Interviewer: The target is a cytidyltransferase-like domain-containing protein from Mucilaginibacter.

Its sequence is: MKRGLVIGKFLPLHIGHQALIGYALEHCDELIIVVGASDDEPIPGEVRLEWLKQTYADDSRVKPVLLSYDEAMASDAAVSIENMSRLWASYLKKQLPHIDVIFASESYGAYMGRFLDCESVIYEEPCKVVPVAAERIREEPALYAHLLPQAVKEYYKVQA

The starting minibinder is: SLSEKELIDILVAMAQEMAYFSGTLDNLDKVRRFVVANLKELGEDPKIADEVMKIYEEEKDDFKKMMDELDEKGKLNKDFYREFFKML

Here is the predicted structure of the unmutated complex.
């Protein structure tokens, strides 16, 4: 049994995240999806967790979990990706079962894999399906509804 | 798992980076809160923050000078310093 990991904020969950998750599910037997959440984020972590649970309700391989962290830990300032990944990996080892492979769309994935002592896969979309930052989707969800799964569209009360 | 020495080294480095890029190197209360919050989330003894802050205070002026020189020479690679939780 091969256990995969995806980490994200999902602010909001969109079809770009689903592309990454879909790819991960082709390469592992169980997929843990960590929703990283702190207070003062624009959407509560439990709402984001529920979006994943609803979107993947029919796939028993998908295991969404909420991991809350203190906003003071996160700071809005830049830090070394390597140092923060090293610290985060130590935190995740205490919270999660053994991970065989991490799937990520950013360079932190290689660091996380190294410090989690697991394989890392950097996924690059063949075609960029979400051409805007998540902040823009949150500002104009009706304009970008076609990028959102049903659970997220219901939250925003929009249609694609 | 991280040894205490490794944990201290990482937290000093992260505290220096956070404070430099936010322009708050001399805000010792902010730096300590950052260090303590990370220790608490890791389930580590918050008293470790005392050693982290001792090293941070000893090094902060030298750290600032180094970073400013790297930046002035165009050698500060900001791709390695990111708002980590925004990448998720």
């Amino acid at each position: 049994m091969k256990r995969g990991l995806v980490i994200g904020k999902f602010l909001p969950l969109h079809i770009g995240h689903q592309a990454l998750i879909g790819y991960a599910l082709e390469h592992c037997d169980e997929l843990i999806i960590v929703v990283g959440a702190s207070d003062d984020e624009p959407i509560p972590g439990e709402v984001r967790l529920e979006w994943l649970k609803q979107t993947y309700a029919d796939d028993s391989r998908v295991k969404p979990v909420l991991l809350s962290y203190d906003e003071a830990m996160a700071s809005d300032a830049a830090v070394s990706i390597e140092n923060m990944s090293r610290l985060w990996a130590s935190y995740l080892k205490k919270q999660l079962p053994h991970i065989d492979v991490i799937f990520a769309s950013e360079s932190y994935g290689a660091y996380m894999g190294r410090f989690l002592d697991c394989e890392s896969v950097i996924y690059e979309e063949p075609c960029k399906v979400v051409p805007v930052a998540a902040e823009r989707i949150r500002e104009e969800p009706a304009l970008y509804a076609h990028l959102l799964p049903q659970a997220v569209k219901e939250y925003y009360k929009v249609q694609a | 798992s991280l040894s205490e020495k490794e944990l201290i080294d990482i937290l000093v480095a992260m505290a220096q980076e956070m404070a430099y890029f936010s322009g708050t190197l001399d805000n010792l209360d902010k730096v300590r809160r950052f260090v303590v919050a990370n220790l608490k989330e890791l389930g580590e003894d918050p008293k470790i923050a005392d050693e982290v802050m001792k090293i941070y205070e000893e090094e902060k002026d030298d750290f600032k000078k180094m970073m400013d020189e790297l930046d002035e020479k165009g050698k500060l690679n900001k791709d390695f310093y990111r708002e980590f939780f925004k990448m998720l």

Designer: Every structure here, and every gain, loss or tie, is computed rather than measured.

Interviewer: Binder Ala37, in helix 2, rests against target Asp70, Ala72 and Met73. Does Ala37Lys hurt binding?

Designer: Yes, predicted binding suffers badly. The variant has no reliable bound position, so its contacts are unknown. Alanine probably fits where the helix runs close to the target, leaving too little room for a long, charged lysine.

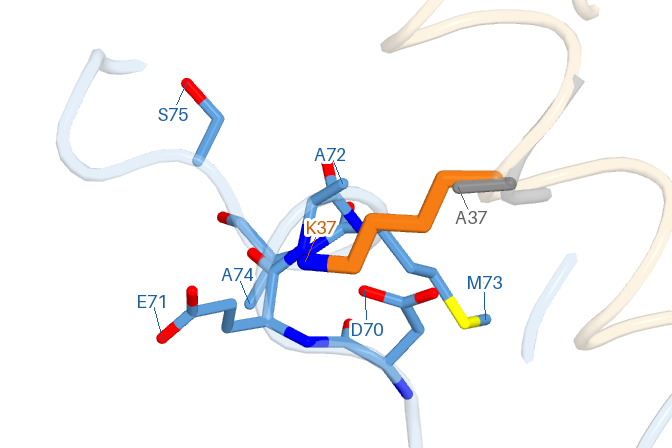
Ala37Lys is overlaid on the starting pose, with the old side chain gray, the new one orange, and target residues including Asp70, Ala72 and Met73 blue. The close-ups each come from a single predicted structure, whose polar contacts are dashed; a bond that most other predictions lack is treated as absent in the text.

Interviewer: Binder Glu17, in helix 1, touches target Val79 and Ser80, and hydrogen-bonds to Asn83 and the Ser80 backbone. Is Glu17Ala worse than the template, our best design so far?

Designer: Yes, it is predicted to be far worse, with no dependable pose. Alanine's methyl group cannot make those hydrogen bonds, which likely fasten the helix to this target loop.

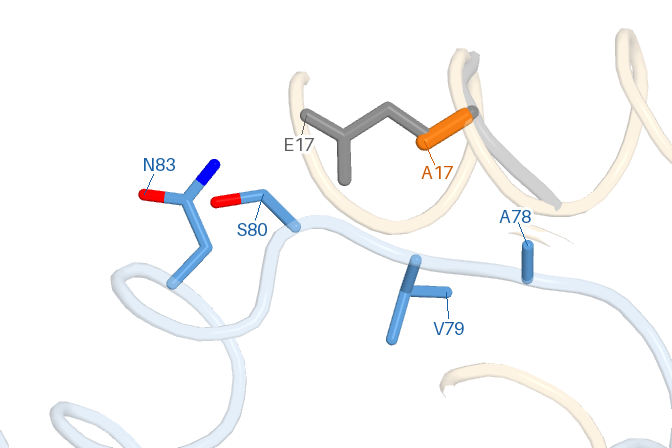
Glu17Ala is overlaid on the template's pose beside target Val79, Ser80 and Asn83.

Interviewer: Binder Leu2, just before helix 1, lies against target Arg86 and Ser90. Would Leu2Glu compromise the hold?

Designer: Yes, severely in the prediction, and no trustworthy placement emerges. Glutamate might seem a natural partner for arginine, but leucine may be covering the arginine's hydrocarbon stem, a job that suits a carboxylate poorly.

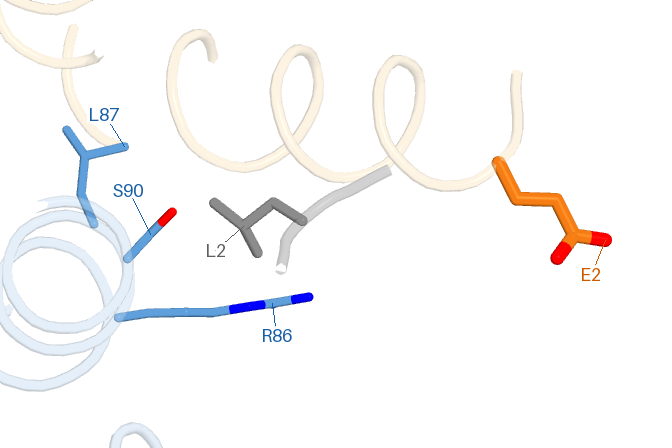
Leu2Glu is overlaid on the template's pose near target Arg86, Leu87 and Ser90.

Interviewer: Phe85, in the binder's tail loop, nestles among target Tyr69, Ala74, Met84 and Trp88, and its backbone hydrogen-bonds to Lys9. Does Phe85Glu hurt binding?

Designer: Yes, modelled binding weakens, and the bound arrangement becomes uncertain. The likely cost is putting a charge into a largely nonpolar pocket while removing the ring that fills it.

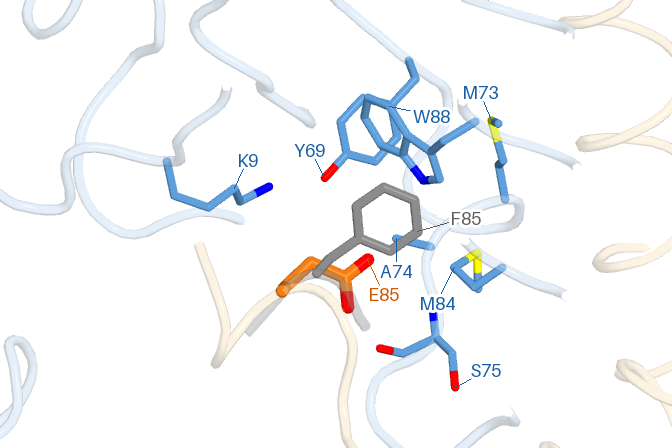
Phe85Glu is shown among target Lys9, Tyr69, Met84 and Trp88.

Interviewer: Binder Glu41, in helix 2, contacts target Tyr69, Asp70 and Met73. Is the Glu41Phe variant worse at binding than the template?

Designer: No, it is predicted to be far better, and it becomes the template. The ring meets target Leu67, Tyr69, Met73, Trp88 and Tyr91. It probably fills an aromatic hollow, and the mutation also removes a negative charge beside target Asp70. Elsewhere, binder Leu88 reaches target Trp88, while contacts with target Ser75 and Ala77 lapse.

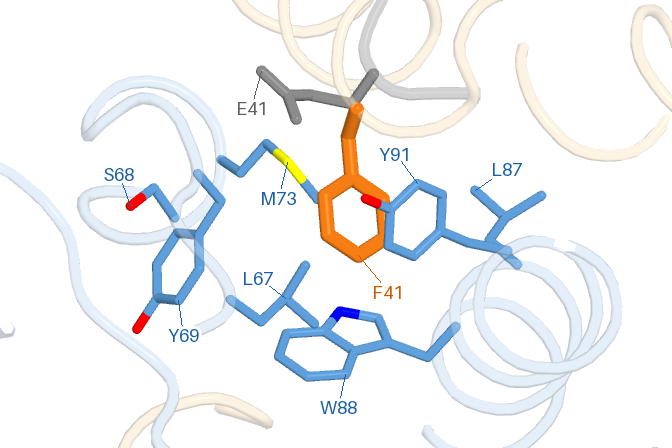
Glu41Phe is shown with target Leu67, Tyr69, Met73, Trp88 and Tyr91.

Interviewer: Met87 in the binder's tail touches target Ile81, Glu106 and Tyr108. Would Met87Tyr loosen the hold?

Designer: Yes, the expected loss is large. Tyrosine keeps only the Glu106 contact. Binder Leu88 also loses its backbone hydrogen bond to target Lys9, and binder Tyr81 leaves target Val79. A rigid ring seemingly cannot follow flexible methionine's path, and so disturbs the tail.

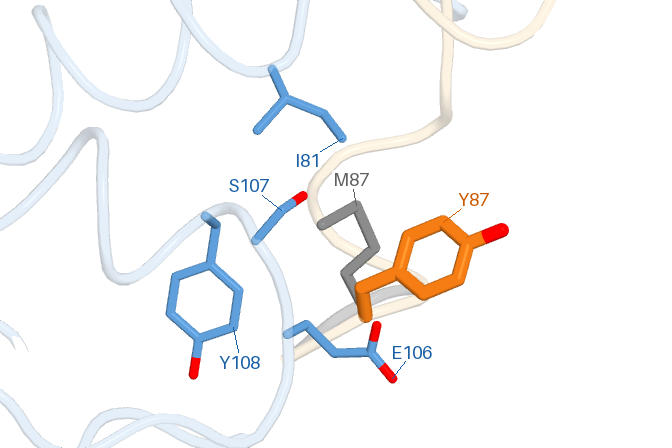
Met87Tyr appears beside target Ile81, Glu106 and Tyr108.

Interviewer: Binder Phe85 now touches target Met73 as well as its earlier partners. Does Phe85Trp hurt binding?

Designer: Yes, computed binding falls. Tryptophan keeps those neighbors and hydrogen-bonds to the Met73 backbone, but the backbone bond to target Lys9 gives way to simple contact, and binder Leu88 parts from target Trp88. The larger ring may crowd the pocket and shift the tail.

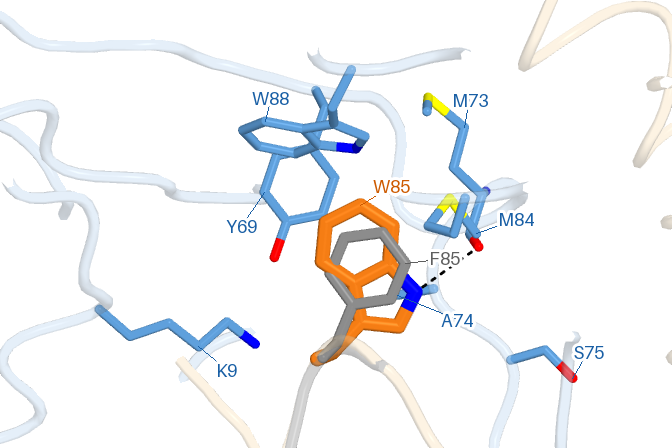
Phe85Trp is shown among target Lys9, Tyr69, Met73 and Trp88.

Interviewer: Binder Ile10, in helix 1, sits against target Asn83, Arg86 and Leu87. Is Ile10Leu worse than the template?

Designer: No, it is predicted to bind better and is carried forward. Leucine has the same partners, but binder Met14 gains target Val79, binder Phe41 gains target Leu87, and binder Glu17 picks up a hydrogen bond to target Asn83. Leucine favors helices and branches farther from the backbone, which may let the surfaces settle together.

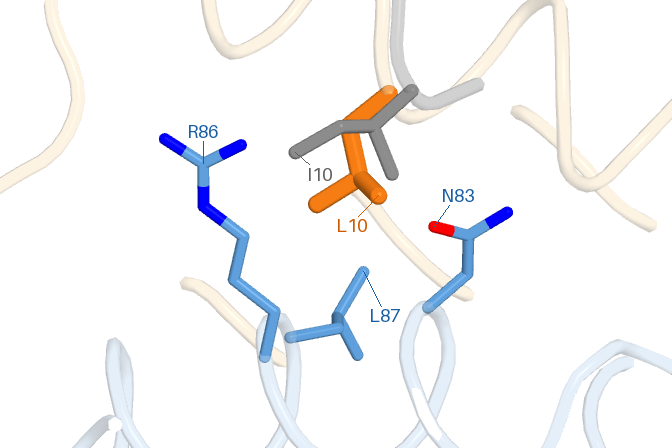
Ile10Leu faces target Asn83, Arg86 and Leu87.

Interviewer: Phe80 in the binder's tail makes a backbone-to-backbone hydrogen bond with target Ile81. Would Phe80Asp compromise the hold?

Designer: Unlikely; the predicted hold stays about the same, and the template stands. Aspartate keeps that bond, which suggests the ring contributes little.

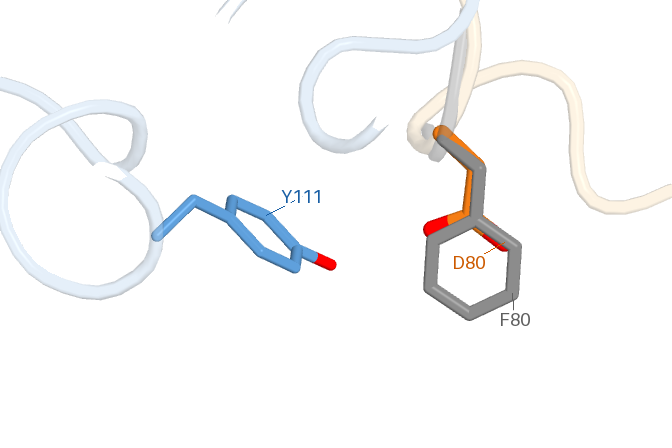
Phe80Asp is shown with target Tyr111.

Interviewer: Does Phe80Leu, at that same backbone contact, hurt binding?

Designer: No, modelled binding is essentially unchanged, so the mutation is not kept. The bond to target Ile81 survives again. Binder Tyr81 gains target Val79, while binder Glu83 comes near the like charge of target Asp76, with no evident net effect.

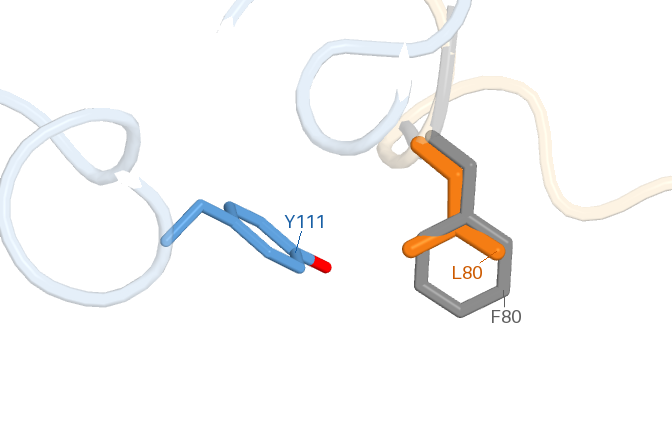
Phe80Leu is shown with target Tyr111.

Interviewer: Binder Leu42, in helix 2, touches target Leu87 and Tyr91, and its backbone bonds to Lys94. Binder Phe84 touches target Met84, Trp88 and Tyr108. Binder Leu88 meets target Ile7, Gly8, Trp88 and Tyr108, and pairs backbones with Lys9. Is Leu42Glu+Phe84Tyr+Leu88Lys worse than the template?

Designer: Yes, far worse by prediction. New polar links do form: binder Glu42 with target Ser90 and Lys94, binder Tyr84 with target Ser85, and binder Lys88 with target Glu106. But Lys88 abandons all of leucine's contacts, and binder Phe85 loses target Tyr69, Met73 and its bond to Lys9. Salt bridges and hydrogen bonds apparently cannot repay the lost burial, though no single mutation can be blamed.

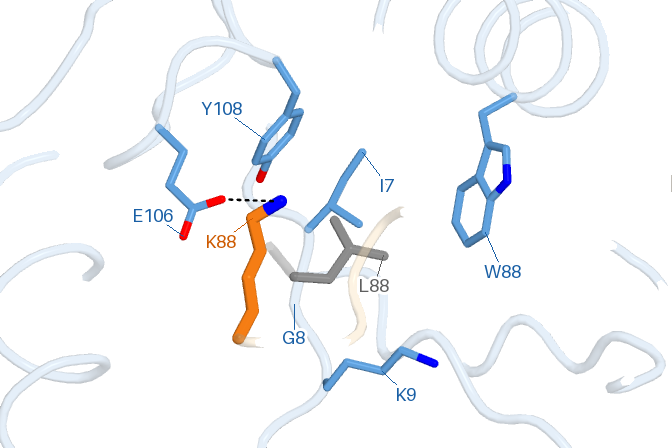
Leu88Lys is shown with target Ile7, Gly8, Lys9, Trp88, Glu106 and Tyr108.

Interviewer: Binder Leu11, in helix 1, only grazes target Leu87. Would Leu11Ile weaken the hold?

Designer: Unlikely; the computed hold is about equal, and the template stays. Isoleucine is just as peripheral, which probably explains the tolerance, although binder Leu42 adds a contact with target Ser90.

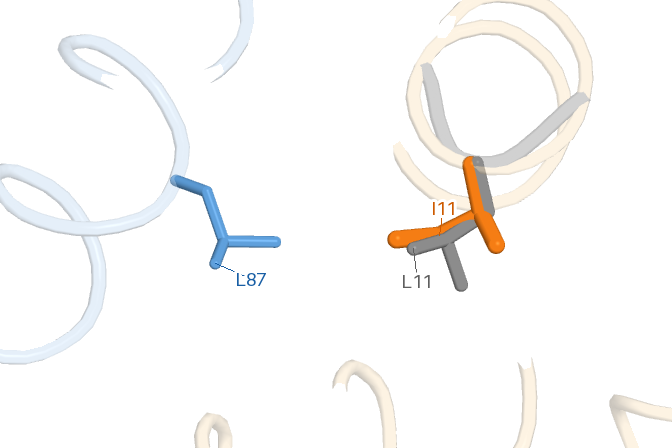
Leu11Ile appears near target Leu87.

Interviewer: Binder Phe34, in helix 2, leans on target Met73. Binder Phe80 bonds to target Ile81, and binder Phe84 meets target Met84, Trp88 and Tyr108. Does Phe34Met+Phe80Pro+Phe84Ile hurt binding?

Designer: Yes, predicted binding drops sharply. Met34 keeps its partner, but Pro80 loses the backbone bond, and Ile84 trades target Trp88 for Ser85. Among other shifts, binder Phe85 loses its bond to target Lys9. Proline restricts the backbone and has no amide hydrogen, while isoleucine lacks the ring's reach. Either could matter, but the three mutations are not separated.

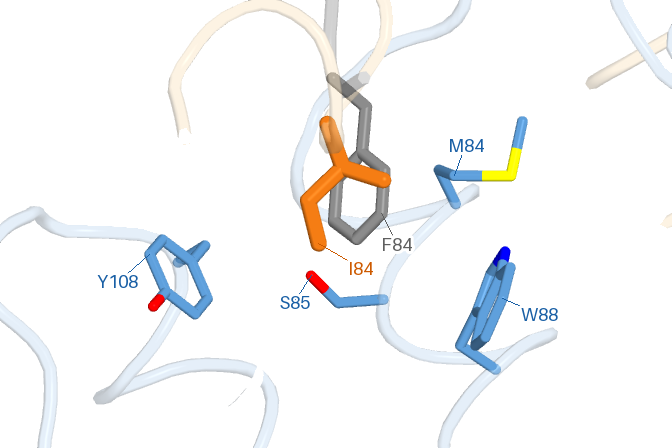
Phe84Ile is shown among target Met84, Ser85, Trp88 and Tyr108.

Interviewer: Binder Lys30, in helix 2, has no lasting target contact. Binder Phe80 has its backbone bond, and binder Glu83 touches target Asp76. Is Lys30Ala+Phe80Asp+Glu83Asn worse than the template?

Designer: No, it is predicted to be better, and all three mutations enter the template. Ala30 stays out of the interface, Asp80 keeps the bond, and Asn83 hydrogen-bonds to the backbone of target Ser75. Binder Tyr81 also regains target Val79. Removing a negative charge near Asp76 plausibly helps. Phe80Asp alone is neutral, but neither of the others is isolated, so the credit stays with the combination.

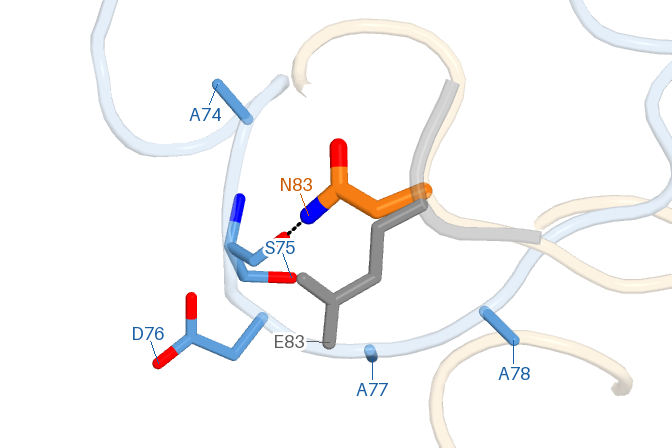
Glu83Asn is shown beside target Ser75, Asp76 and Ala77.

Interviewer: Binder Asp80 holds target Ile81 only through the backbone. Would Asp80Tyr compromise the hold?

Designer: Unlikely; the expected hold is about the same, so aspartate stays. Tyrosine keeps the backbone bond, touches target Ser80 and hydrogen-bonds to target Glu82, while binder Tyr81 loses target Val79. The extra contacts may be too exposed to add much.

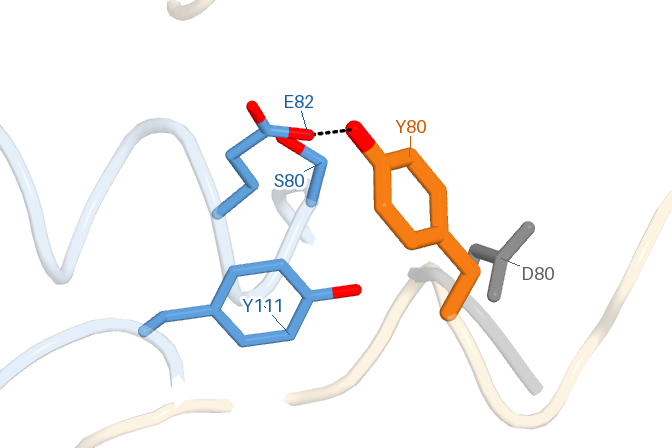
Asp80Tyr appears with target Ser80, Glu82 and Tyr111.

Interviewer: Binder Phe85 still sits among target Tyr69, Met73, Ala74, Met84 and Trp88, bonded to Lys9. Does Phe85Gly hurt binding?

Designer: Yes, predicted binding weakens. Glycine merely brushes Lys9, and binder Arg82 loses both its backbone bond to target Val79 and its contact with target Ile81. An empty pocket and a more flexible tail are the likely causes.

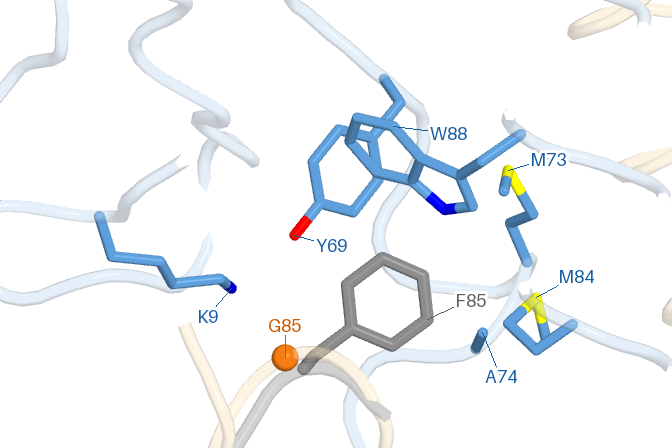
Phe85Gly is shown among target Lys9, Tyr69, Met73, Met84 and Trp88.

Interviewer: Which design ranks best overall?

Designer: The one carrying Ile10Leu+Lys30Ala+Glu41Phe+Phe80Asp+Glu83Asn. It is predicted to bind far better than the start, with a confidently modelled interface.

Its sequence is: SLSEKELIDLLVAMAQEMAYFSGTLDNLDAVRRFVVANLKFLGEDPKIADEVMKIYEEEKDDFKKMMDELDEKGKLNKDDYRNFFKML

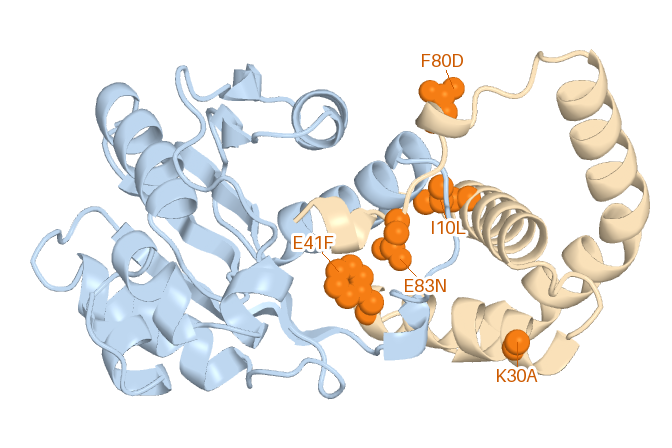
The final complex shows the target in pale blue and the binder in pale orange, with side chains that differ from the start as orange spheres.

Interviewer: What does this target want from a binder?

Designer: The predictions favor well-fitted nonpolar side chains around target Tyr69, Met73, Met84, Leu87, Trp88 and Tyr91. On the binder, that means phenylalanine at 41, the largest single gain, and at 85, where charged, larger and absent side chains all do worse. They also favor leucine at 2 and 10, small alanine at 37, hydrogen-bonding glutamate at 17 and flexible methionine at 87. Binder Leu42, Phe84, Leu88 and uncharged Asn83 look worth keeping, though that evidence comes from combined mutations.

The tail's backbone is best kept bonded to target Lys9, Val79 and Ile81. Binder position 80 accepts varied side chains while its bond survives, so proline is suspect there. Above all, the predictions argue against putting charges into nonpolar sites, or adding bulk that displaces the tail, even when a new hydrogen bond or salt bridge appears.